# Substitutions in a Nanobody Against a Bacterial NUDIX Hydrolase

The target is a bacterial NUDIX hydrolase: MLIRKAGAIILSSDSSDKVGLIYRTKQKDWSFPKGHIESEESSFEAMIREVVEESGLKVKLLQELPDMNYVDSQGNEVLISMYLVKSMDDNNTFGKSGDDVVEWVKIEEVSEILTYENLKKYYREILPIIFSYKSVQE

The starting nanobody, numbered sequentially along its chain, is: QVQLVESGGGLVQAGGSLRLSCAASRSIFSLYIMGWYRQAPGKQRELVADIITPGYTEYADSVKGRFTIARDNAKNTAYLQMNSLKPEDTAVYYCNAIGLTVDEDDLWGQGTQVTVSS

Structure prediction before any mutation:
Amino acid sequence: MLIRKAGAIILSSDSSDKVGLIYRTKQKDWSFPKGHIESEESSFEAMIREVVEESGLKVKLLQELPDMNYVDSQGNEVLISMYLVKSMDDNNTFGKSGDDVVEWVKIEEVSEILTYENLKKYYREILPIIFSYKSVQE
Amino acid sequence: QVQLVESGGGLVQAGGSLRLSCAASRSIFSLYIMGWYRQAPGKQRELVADIITPGYTEYADSVKGRFTIARDNAKNTAYLQMNSLKPEDTAVYYCNAIGLTVDEDDLWGQGTQVTVSS
């Protein structure tokens, strides 16, 4: 069974060298904001909704990223449409729900902090894209 | 080009109600954060309300409980329901759309006058 999700890697509005990570307090893990694409929703719309729900951040799309995929514990194929986005205001938490925490992490430290190996591998593969935006913003 | 057209302004007595509408010229409404700003003579333009998705709305403290923002993506229209109007609500009200992609410019309507008489 194919499960479709959308998610984002969020660049800081205030610092050109930081990424926003989600610490999920119940699961006790570090990841990117992501969630299921709902009926009648495009992957982009799902990403915007999930980012607001999990972080409270308003974001602007910089570019699409390669899809992330893996097989979950029940044997389902999971495909995540991923986006590189920039926060419009790092301090905005309006619309955020739940107990999860947003932390701003230096680009170089993200791979170390992410909990899951598939996320670490994915992040290292897309890191050159992130660096291209860091140098432009200087 | 996406264009925003406001309607629904006018003269109303204090305590009355008005409903502002902002229609977008294209069907890609969900690519924007829709909002309403207002500007009284001699004052800076201020945010009144914005809406990202249903259930995720922001209001100025001065209008909380009196104003309600909504959007109808199928009709490409945002609405501002203004109840319990006060003379200090008198201003030109501007519809605004903030693009969610680098390809979409931020947009402003021409403004509609709301005048609340005592």
């Amino acid at each position: 069974m194919l499960i479709r999700k959308a998610g984002a890697i969020i660049l800081s509005s205030d610092s050109s060298d930081k990424v926003g990570l989600i610490y999920r307090t119940k699961q006790k893990d570090w990841s990117f904001p992501k969630g299921h694409i709902e009926s009648e929703e495009s992957s982009f719309e799902a990403m915007i909704r999930e980012v607001v729900e999990e972080s409270g951040l308003k974001v602007k799309l910089l570019q699409e990223l390669p899809d992330m995929n893996y097989v979950d514990s029940q044997g389902n194929e999971v495909l995540i449409s991923m986006y590189l986005v920039k926060s419009m205001d790092d301090n905005n938490t309006f619309g955020k729900s739940g107990d999860d925490v947003v932390e701003w992490v230096k680009i170089e430290e993200v791979s170390e902090i992410l909990t899951y190996e598939n996320l670490k591998k994915y992040y290292r593969e897309i890191l050159p894209i992130i660096f291209s935006y860091k140098s432009v913003q200087e | 080009q996406v264009q925003l057209v406001e309607s629904g302004g006018g003269l109303v007595q204090a305590g009355g109600s008005l409903r502002l509408s902002c229609a977008a010229s294209r069907s890609i409404f969900s690519l924007y954060i829709m909002g309403w700003y207002r500007q009284a003579p001699g004052k800076q333009r201020e945010l009144v309300a914005d809406i990202i998705t249903p259930g995720y709305t922001e209001y100025a403290d001065s209008v909380k409980g009196r104003f309600t923002i909504a959007r109808d993506n199928a009709k490409n229209t945002a609405y501002l329901q203004m109840n319990s109007l006060k003379p200090e609500d008198t201003a030109v009200y501007y519809c605004n759309a903030i693009g969610l992609t680098v390809d979409e410019d931020d947009l402003w309507g021409q403004g509609t006058q709301v005048t609340v008489s005592s």

All structures and binding outcomes described here are computed predictions, and none is measured in an assay.

1. Consider G99A, which is predicted to improve binding and gives the current lead. The backbone of this CDR3 residue hydrogen-bonds to target K60 both before and after the change. Alanine is less flexible than glycine, so it may steady the loop in its bound shape. Elsewhere, binder Y56 gains a hydrogen bond to the backbone of target G95, while binder I33 loses contact with target M88.

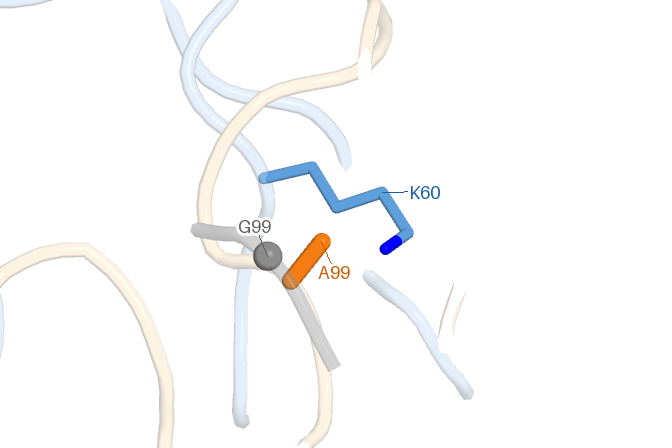
G99A beside target K60, with the old side chain in gray, the new one in orange and target residues in blue. The close-ups each come from a single predicted structure, whose polar contacts are dashed; the discussion ignores those that don't recur across predictions.

2. When Y56I/E58M is introduced into the current lead, predicted binding holds steady, and the pair is not kept. In CDR2, I56 still touches target V52 but trades target E53 and G95 for R49. M58 stays against target F94 and gives up the salt bridge to target K58. Either that bridge contributes little or the new packing offsets its loss.

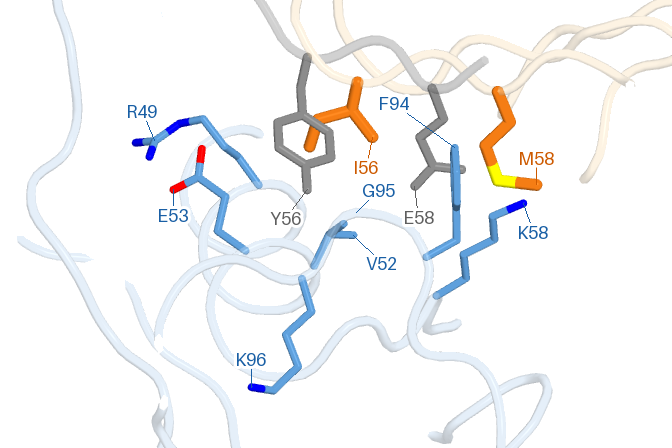
Y56I/E58M among target R49, V52, E53, K58, F94 and G95.

3. The I52V/I98E variant is expected to bind less tightly than the current lead and is set aside. In the lead, I52 of CDR2 rests on target K58, and I98 of CDR3 on target M88. The variant has no reliable modelled pose, so contacts cannot explain the decline or assign it to either substitution.

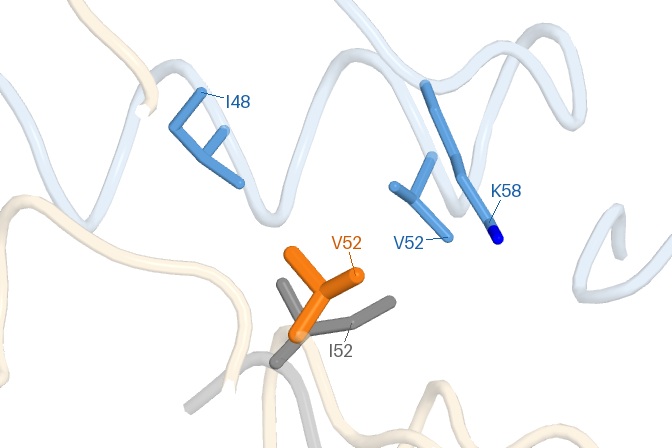
I52V near target I48, V52 and K58.

4. If L100M/T101I is made, the binder is predicted to bind better, and both substitutions enter the current lead. M100 keeps the backbone hydrogen bond with target L61 and now reaches target I48 as well as F44. I101 lies against target L61, as threonine did. A longer side chain and a less polar one plausibly suit this hydrophobic patch, although their contributions cannot be separated. Binder I33 also regains target M88, and binder Y56 moves its hydrogen bond from target G95 to E53.

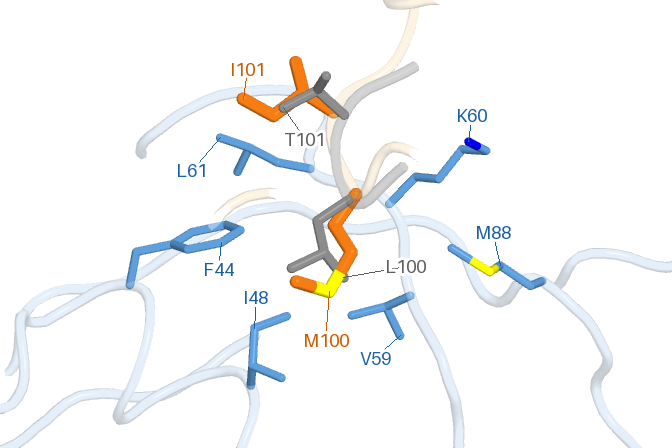
L100M/T101I with target F44, I48 and L61.

5. When I33K is introduced into the current lead, modelled binding is greatly weakened, so isoleucine stays. This CDR1 residue sits against target K58 and M88, whereas the lysine variant cannot be placed with confidence. A likely cause is that a positive charge replaces nonpolar packing right beside the target's own lysine.

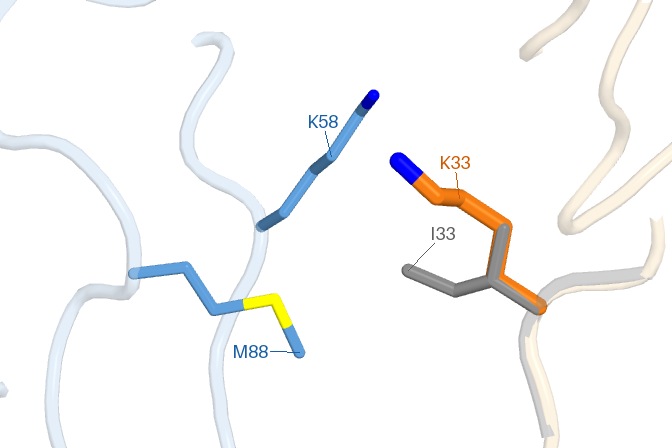
I33K, overlaid on the earlier design's pose, beside target K58 and M88.

6. From what the model says, M34I/Y56F/I98E likely has no effect on binding, and the current lead stands. Binder position 34 makes no lasting target contact with either side chain. F56 loses the hydrogen bond to target E53 but preserves the ring's contacts with target V52, E53 and G95, which suggests that the hydroxyl is dispensable. E98 only grazes target M88, where isoleucine packed.

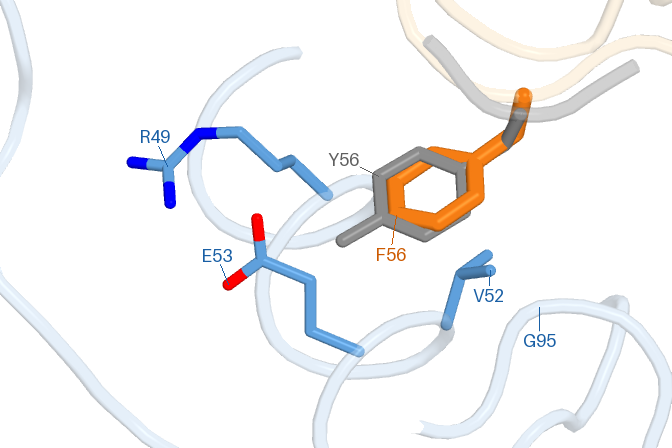
Y56F with target R49, V52, E53 and G95.

7. Consider I52V/Y56F/I98E, which improves predicted binding and is carried forward whole. Binder V52 keeps target K58 but no longer reaches target V52 in this model. F56 retains the ring contacts without the hydrogen bond, and E98 lies against target M88. These contacts do not explain the gain. Two of the substitutions fare worse together in design 3, so their effect appears to depend on the surrounding sequence, which now includes F56, M100 and I101.

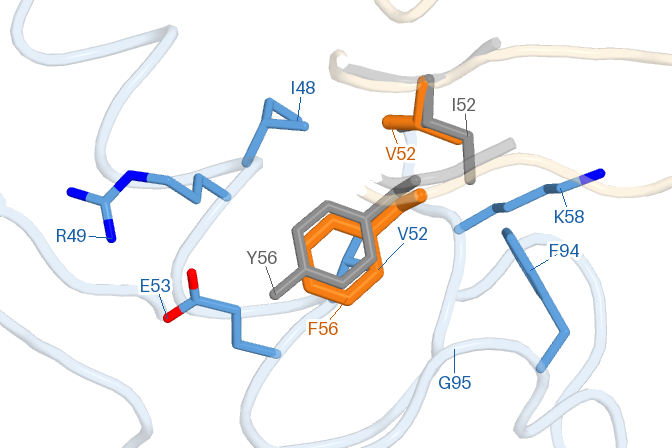
Y56F and I52V near target V52, E53, K58 and G95.

8. With S30N/E104R added to the current lead, computed binding stays level, and the pair is not adopted. In CDR1, N30 touches target E45 but lacks the hydrogen bond that serine makes to it. Position 104 of CDR3 has no stable target contact with either charge, which may be why the reversal is tolerated.

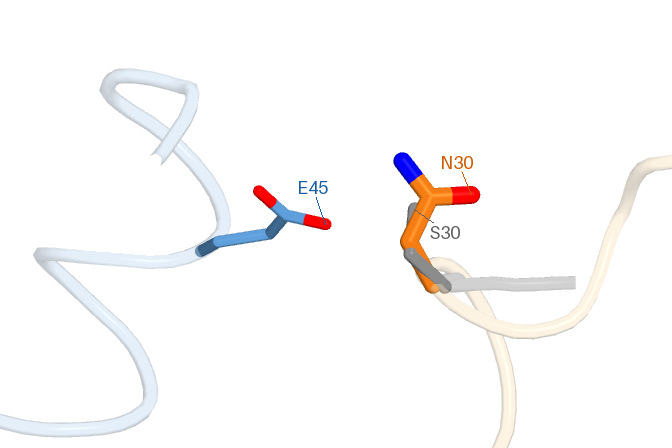
S30N beside target E45.

9. The V52W/F56G variant is predicted to bind far less tightly than the current lead and is dropped. No dependable pose emerges. Tryptophan may crowd the space beside target K58, while glycine removes the ring that covers target V52, E53 and G95. Either change could account for the loss.

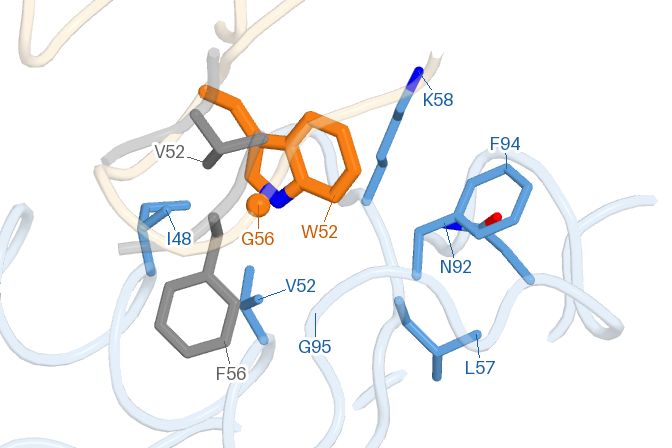
V52W/F56G among target I48, V52, K58, F94 and G95.

10. If V52T/F56Y is made, the binder is expected to bind much worse, so the current lead is unchanged. The variant's placement is uncertain. Threonine resembles valine in size but brings a hydroxyl to the packing against target K58. Because earlier leads accommodate Y56, polarity at binder position 52 is the likelier cause, though it is not tested alone.

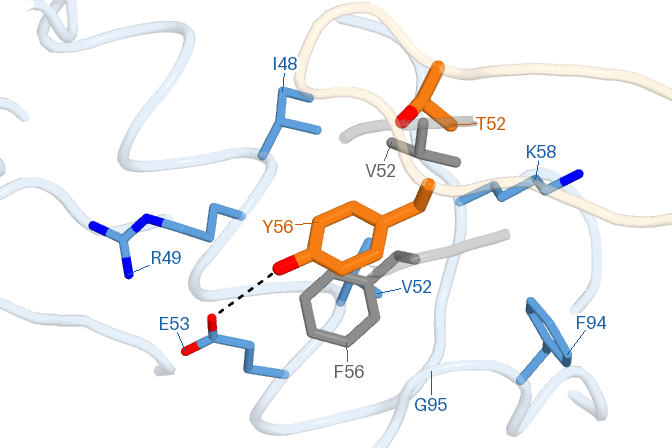
V52T/F56Y near target V52, E53, K58 and G95.

11. When S30D/T53H/I101T is introduced, predicted binding is sharply weakened, and none of the three is kept. In the current lead, S30 hydrogen-bonds to target E45, T53 touches target R49, and I101 touches target L61. The variant has no trustworthy pose. Aspartate may repel E45, histidine may fit poorly against R49, and threonine offers L61 less nonpolar surface.

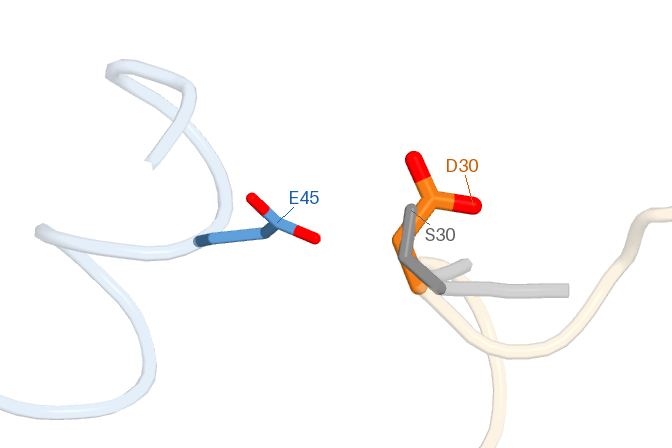
S30D beside target E45.

12. According to the model, F56E/I101V likely diminishes binding greatly, and it is discarded. With no reliable pose, the explanation rests on the old contacts. Glutamate would replace an aromatic ring with a negative charge next to target E53, and valine would shorten the side chain that meets target L61.

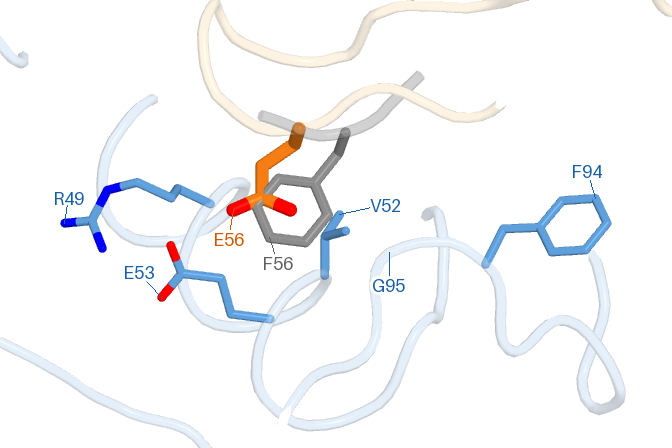
F56E with target R49, V52, E53 and G95.

13. Consider I33Y/E104R, which is predicted to improve binding and becomes the current lead. Y33 keeps target K58 and M88, reaches target I48, and hydrogen-bonds to the backbone of target V59. Position 104 still makes no lasting contact, so the tyrosine is the more plausible source of the gain, although no design isolates it. Nearby, binder E98 gains a salt bridge to target K58 as binder E58 loses its own. Binder D50 picks up target F94, and binder S30 loses its hydrogen bond to target E45.

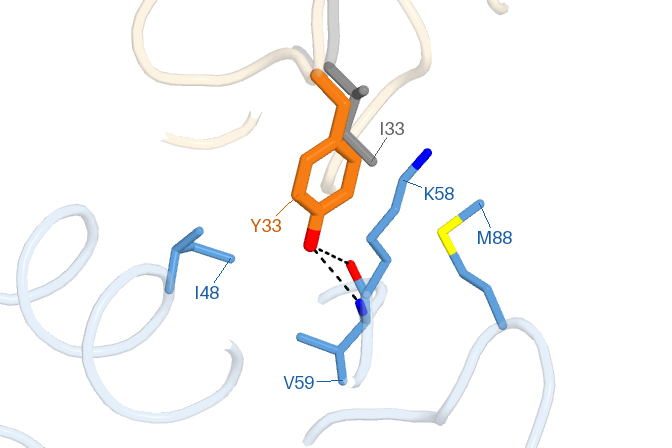
I33Y with target I48, K58, V59 and M88.

14. When L31I/I101P is introduced into the current lead, predicted binding declines steeply, and the pair is rejected. In the lead, L31 rests on target F44 and I101 on target L61, but the variant cannot be positioned reliably. Proline may distort the backbone between binder M100 and V102, both of which hydrogen-bond to L61. The different branching of isoleucine may also fit F44 less well.

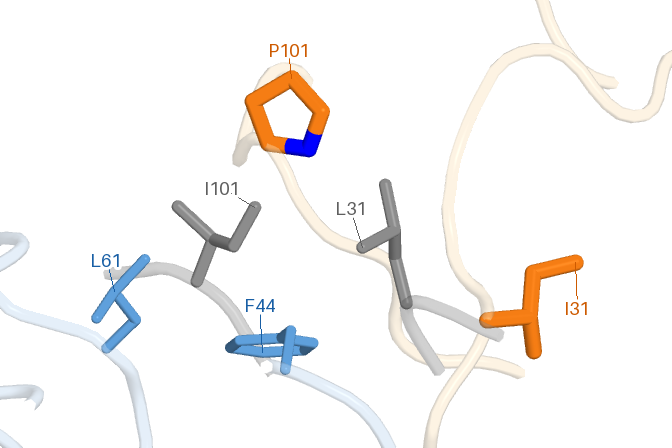
L31I/I101P, overlaid on the earlier design's pose, with target F44 and L61.

15. Taken alone, the A99S variant is modelled to bind about as tightly as the current lead, and alanine is retained. The hydrogen bond to target K60 persists. It comes from the binder's backbone, which may explain why an added side-chain hydroxyl changes little.

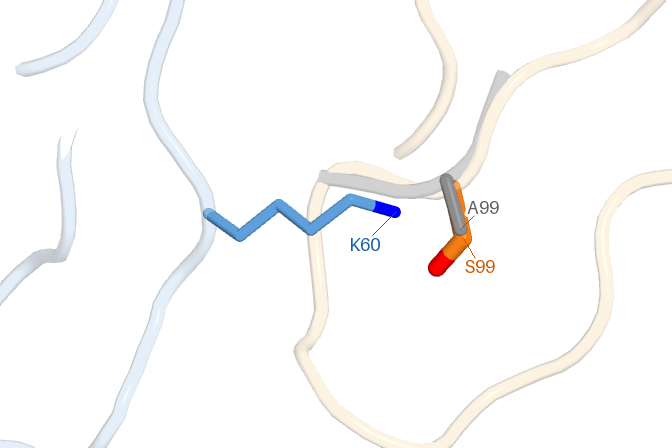
A99S beside target K60.

The best design overall is design 13, which carries I33Y/I52V/Y56F/I98E/G99A/L100M/T101I/E104R and is predicted to bind far better than the starting nanobody. Its sequence is: QVQLVESGGGLVQAGGSLRLSCAASRSIFSLYYMGWYRQAPGKQRELVADIVTPGFTEYADSVKGRFTIARDNAKNTAYLQMNSLKPEDTAVYYCNAEAMIVDRDDLWGQGTQVTVSS

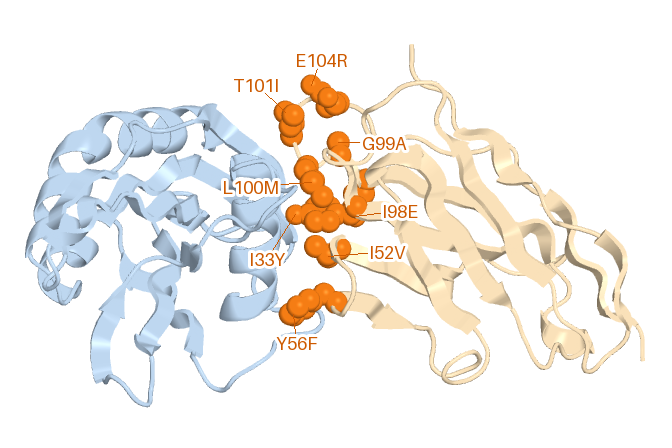
The final complex, with the target in pale blue, the binder in pale orange and the side chains that differ from the start as orange spheres.

Against this target, the predictions favor a CDR3 whose backbone hydrogen-bonds to target K60 and L61. Alanine or serine suits binder position 99, followed by nonpolar M100, I101 and V102 against target F44, I48, L61 and L62. In CDR1, they favor L31 on target F44 and a tyrosine at position 33 that both packs and bonds to the target backbone. Target K58 is met by acidic D50 and E98 and a compact nonpolar residue at binder position 52, while binder F56 covers target V52, E53 and G95.

The predictions disfavor lysine at binder position 33. Less certainly, because these substitutions come in combinations, they also disfavor acidic residues at positions 30 and 56 opposite the target's glutamates, a bulky or polar residue at 52, glycine at 56, and proline at 101.